Shaping a nanobody against a streptococcal glycosyltransferase

The target is a Streptococcus glycosyltransferase, possibly just one domain of it: MKVNILMSTYNGQQFLAEQIRSIQDQSYTDWTLFIRDDGSSDNTKEILKDFEHQDSRIHLIDSDKSDNLGVIKSFHKLVNHHRADYYFFSDQDDVWLPNKLELSLKEAQNYLADLPLMVYM

The starting binder is a 122-residue nanobody: QVQLQESGGGLVQAGGSLRLSCAASGTDFIIISSGWYRQAPGKERELVASISNGGNTLYADSVKGRFTISRDNAKNTVYLQMNSLKPEDTAVYYCAVFTRFRGVPNLYKIYWGQGTQVTVSS

The site includes a helical stretch of the target (I72 to H81), a strand (Y86 to F89), another helical stretch (K100 to L112) and the loop beyond it. The binder lays CDR3 along the strand and against both helical stretches, with framework residues near H76 and N80. Numbering is sequential along each chain, rather than by an antibody scheme. All structures and binding effects here are computed, and none is measured. Each design is compared with the reference, the best design so far.

1. Do F101M, P105F and K109R, all in CDR3, tend to improve or spoil binding? They are predicted to spoil it. In the reference, F101 rests against the target's Y86, A108, Y111 and L112, and K109 hydrogen-bonds to the D85 backbone. The mutant cannot be placed reliably, so no single mutation can be blamed.

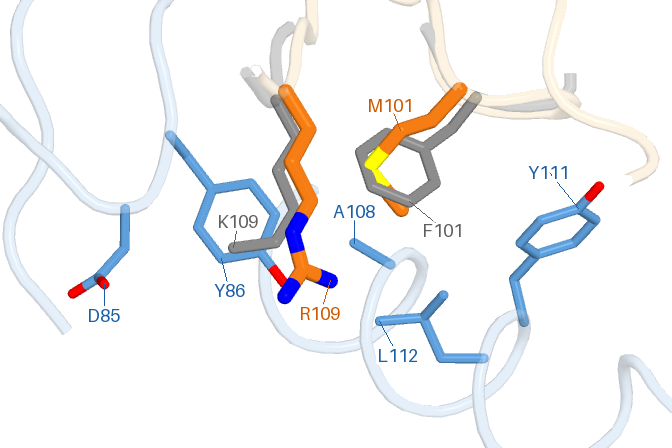
F101M and K109R near target D85, Y86, Y111 and L112, with old side chains gray, new ones orange and target residues blue. Each close-up shows one of several predicted models, with close polar atoms joined by dashes; the text follows the consensus of the predictions, so the two can differ.

2. What happens to binding if we go with Y108S in CDR3? The prediction is roughly unchanged, and the reference stays. Serine gives up the ring's contacts with target Y87 and F89 but keeps the backbone hydrogen bond to Y87. That strand pairing may matter more than the ring.

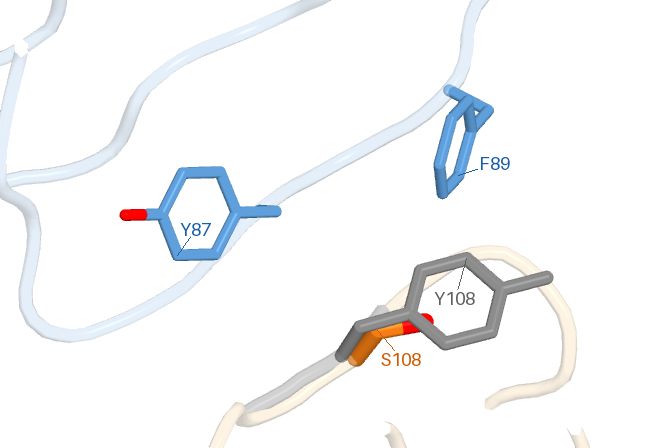
Y108S beside target Y87 and F89.

3. How would binding shift if the binder took on L58D, F98L, V104L and I110F? It is predicted to strengthen, and this becomes the reference. In CDR2, D58 replaces a peripheral leucine and forms a salt bridge with target K73. In CDR3, L98 keeps F75 but releases H76 and V79, while the larger F110 spans all of them and Y87. L104 trades target S104 for A108. Charge pairing and a better-filled hydrophobic patch could both contribute.

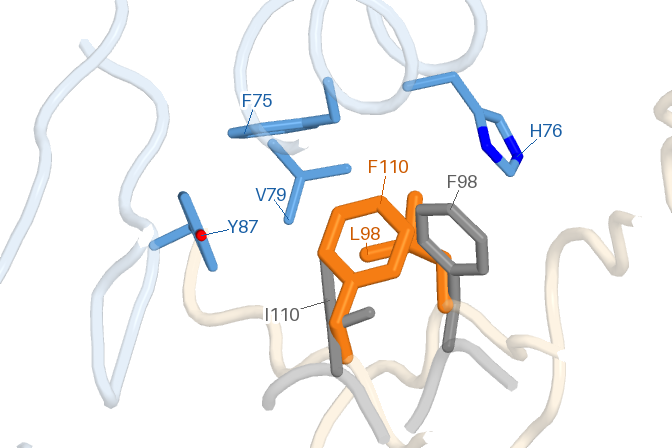
I110F and F98L among target F75, H76, V79 and Y87.

4. Do S34T, D58G, N106D and L107F help or hurt? Together they hurt predicted binding. F107 reaches further, adding target L105 and A108, while T34 and D106 change little. Glycine at 58 gives up the K73 salt bridge, a plausible cost, though not one tested alone.

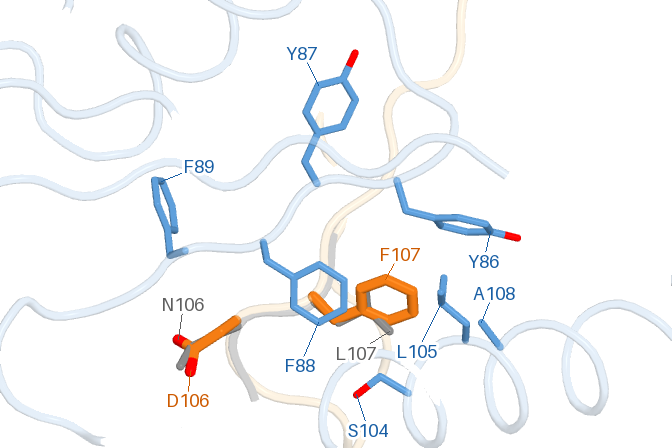
L107F and N106D near target Y86, F88, F89 and S104.

5. What if we go with K109L in CDR3? Predicted binding improves greatly, and the mutation is carried forward. Leucine stays against target Y86 but loses lysine's contact with L112 and its hydrogen bond to the D85 backbone. Elsewhere, binder S33 settles against H76. Perhaps a compact, uncharged side chain suits Y86 better because it need not shed water from a charge.

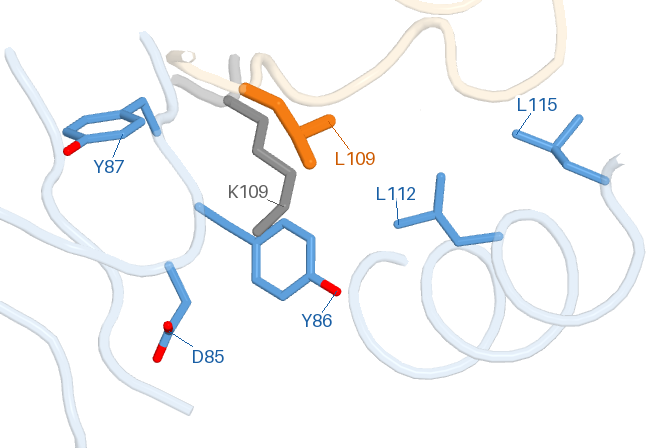
K109L near target D85, Y86 and L112.

6. How would binding respond to F101Y, L104T and F110Y in CDR3? It would likely weaken sharply. Y101 keeps target Y111 but loses L112 and L115. The small, polar T104 touches only S104, where leucine covered E107, A108, Y111 and L112. Y110 adds a hydrogen bond to H76 as binder Y37 loses one. Thinner hydrophobic coverage may explain part of the drop.

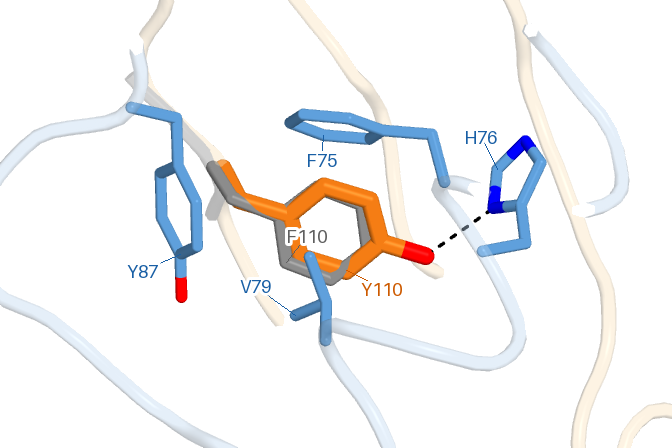
F110Y among target F75, H76, V79 and Y87.

7. Does F110L alone improve or spoil binding? It is predicted to spoil it badly. Leucine keeps target Y87 and gains a backbone hydrogen bond with D85, but loses F75, H76 and V79. The binder shifts, and its S33 comes away from H76. The broad ring seems to brace the binder between the target's helix and strand.

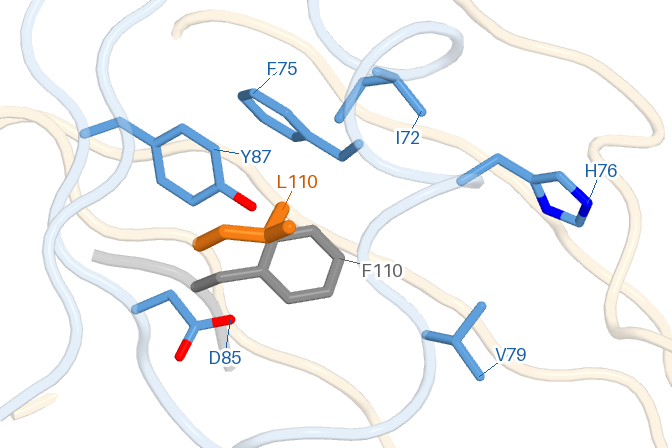
F110L with target F75, H76, V79, D85 and Y87.

8. What happens with S52H, R102T and F110L? Predicted binding gets much weaker, and no dependable binding arrangement emerges. S52 in CDR2 and R102 in CDR3 only graze target I72 and Y111 in the reference. Losing the F110 ring, already costly alone, is the leading suspect.

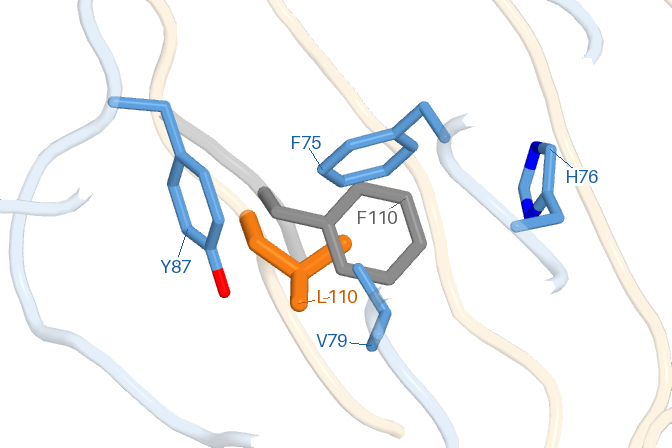
F110L near target F75, H76, V79 and Y87.

9. How would binding shift with L107I in CDR3? It would probably stay level, so the reference keeps leucine. Isoleucine holds on to target Y86, F88 and S104 and loses only A108. This largely hydrophobic spot appears to accept either shape.

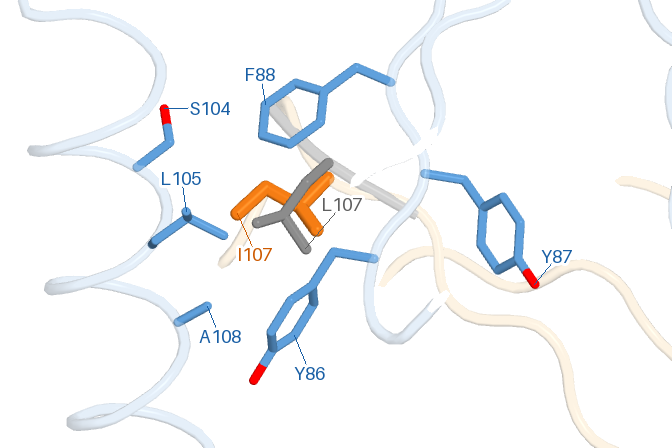
L107I against target Y86, F88, S104 and A108.

10. Does S33G in CDR1 help or hurt? The prediction is that it hurts a great deal. Serine both touches target H76 and hydrogen-bonds to it, and with glycine the binder's position becomes uncertain. The cause could be that lost anchor, a floppier loop, or both.

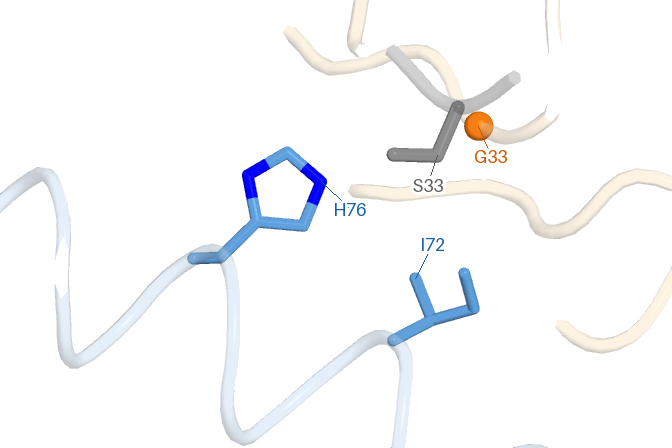
S33G near target I72 and H76.

11. What if we go with T27V, S34G, G35E and R102N? Binding is expected to fall steeply, and again there is no trustworthy model of the complex. The original residues only skim target P116, H76 and Y111, so their contacts explain little. Changing CDR1 positions 34 and 35 might disturb the neighboring S33 or the nanobody's fold.

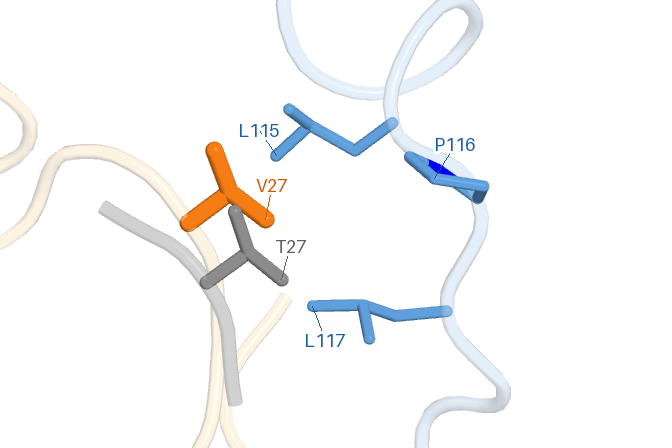
T27V near target L115, P116 and L117.

12. How would the binder fare with F101Y, N106D, Y108F and F110L in CDR3? It would likely bind far more weakly. Y101 and F108 preserve their predecessors' contacts, and D106 gains a salt bridge with target K100. However, L110 loses H76, and binder S33 no longer nestles against it. The new charge pair apparently cannot offset a loosened hold on that histidine.

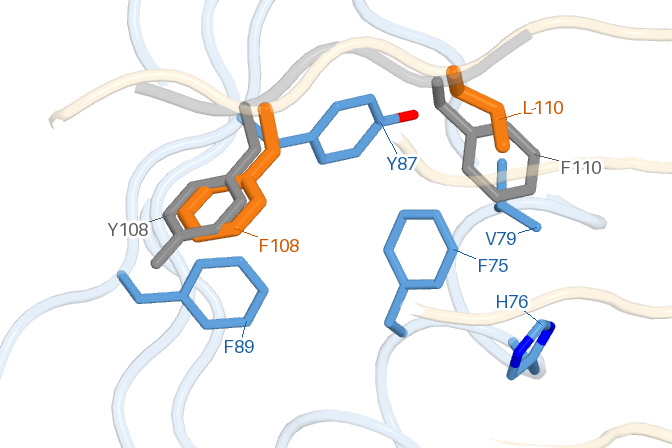
F110L and Y108F near target F75, H76, V79, Y87 and F89.

13. Do I32V, S34H, L98I and L109F improve or spoil binding? They spoil predicted binding severely. In CDR1, V32 gains target I72, while H34 stays marginal. I98 exchanges F89 for H76, and F109 adds L112 to Y86. Meanwhile, binder S33 loses its close fit with H76 and F101 loses L112. The new side chains may displace useful neighbors, but the contacts single out no culprit.

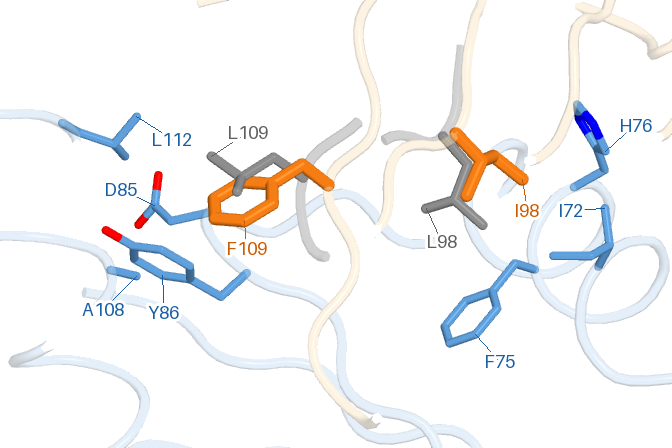
L98I and L109F near target F75, H76, Y86 and L112.

14. What happens with S52T, F101Y and G103A? Predicted binding improves, and all three enter the reference. T52 now rests on target I72 and A103 on Y111, where the old residues hardly reached. Y101 keeps Y111, L112 and L115. Each added methyl group plausibly fills a small gap, though the credit cannot be divided.

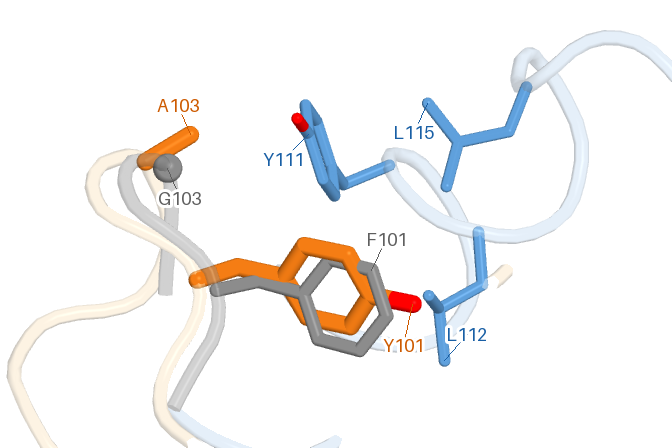
F101Y and G103A beside target Y111, L112 and L115.

15. How would binding shift with F110Y alone? It would likely weaken, so phenylalanine stays. Tyrosine keeps the same target neighbors and adds a hydrogen bond to H76, while binder L107 loses contact with target S104. Burying a hydroxyl in this mostly hydrophobic patch may cost more than the bond returns.

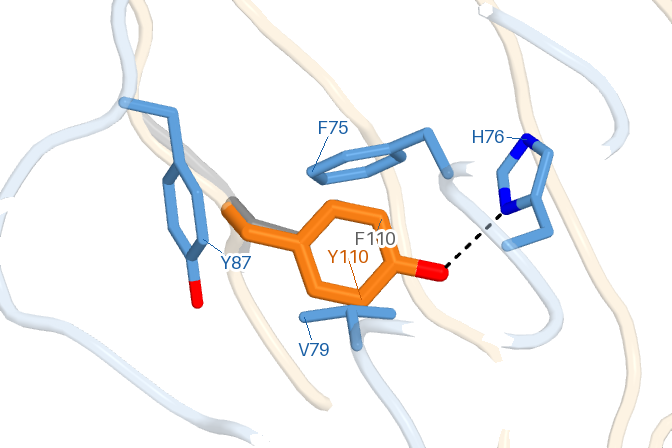
F110Y against target F75, H76, V79 and Y87.

16. Does Y108R help or hurt? It hurts predicted binding greatly. Arginine retains the backbone bond to target Y87 and the contacts with Y87 and F89, but binder Y37 and R45 lose interactions with N80, and T27 leaves L115. Since serine was tolerated on the starting binder, arginine's charge or length is a likelier problem than the missing ring.

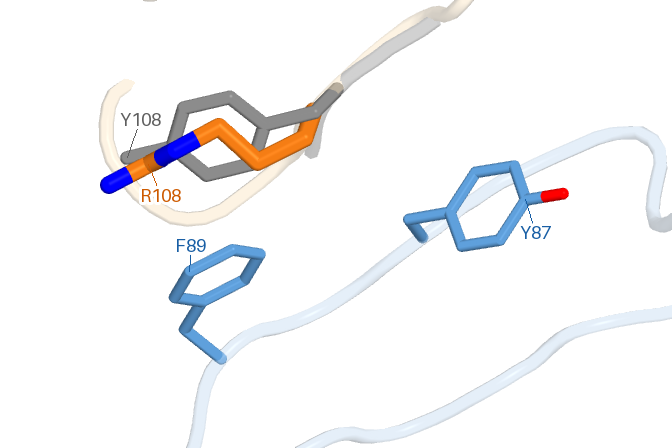
Y108R beside target Y87 and F89.

Design 14 is the best overall, with far better predicted binding than the start and a confidently modelled interface. It carries S52T, L58D, F98L, F101Y, G103A, V104L, K109L and I110F: QVQLQESGGGLVQAGGSLRLSCAASGTDFIIISSGWYRQAPGKERELVASITNGGNTDYADSVKGRFTISRDNAKNTVYLQMNSLKPEDTAVYYCAVLTRYRALPNLYLFYWGQGTQVTVSS

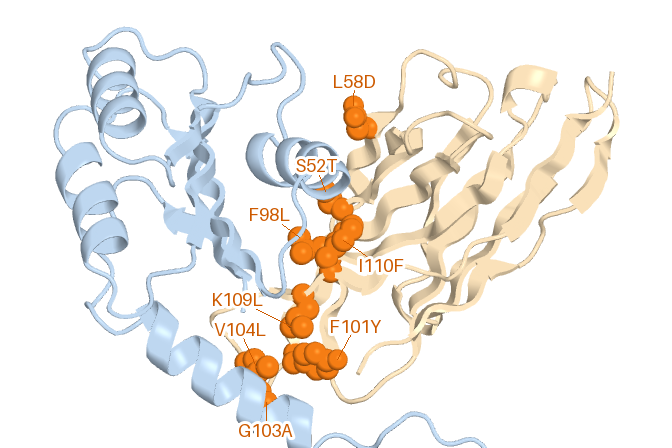
The final complex, with the target pale blue, the binder pale orange and side chains that differ from the start as orange spheres.

What does this target want? The predictions favor a hydrophobic CDR3 paired with the target's strand through the backbone of binder position 108. The best-supported choices are phenylalanine at 110, spanning target F75, H76, V79 and Y87; leucine at 109, against Y86; and serine at 33, hydrogen-bonded to H76. Position 107 takes leucine or isoleucine.

Favored only in combination are an aspartate at 58 facing target K73, leucines at 98 and 104, an aromatic ring at 101, and small methyl-bearing side chains at 52 and 103. The predictions argue against leucine or tyrosine at 110, glycine at 33, arginine at 108 and lysine at 109, and they suggest that an extra hydrogen bond or salt bridge is no substitute for a close hydrophobic fit.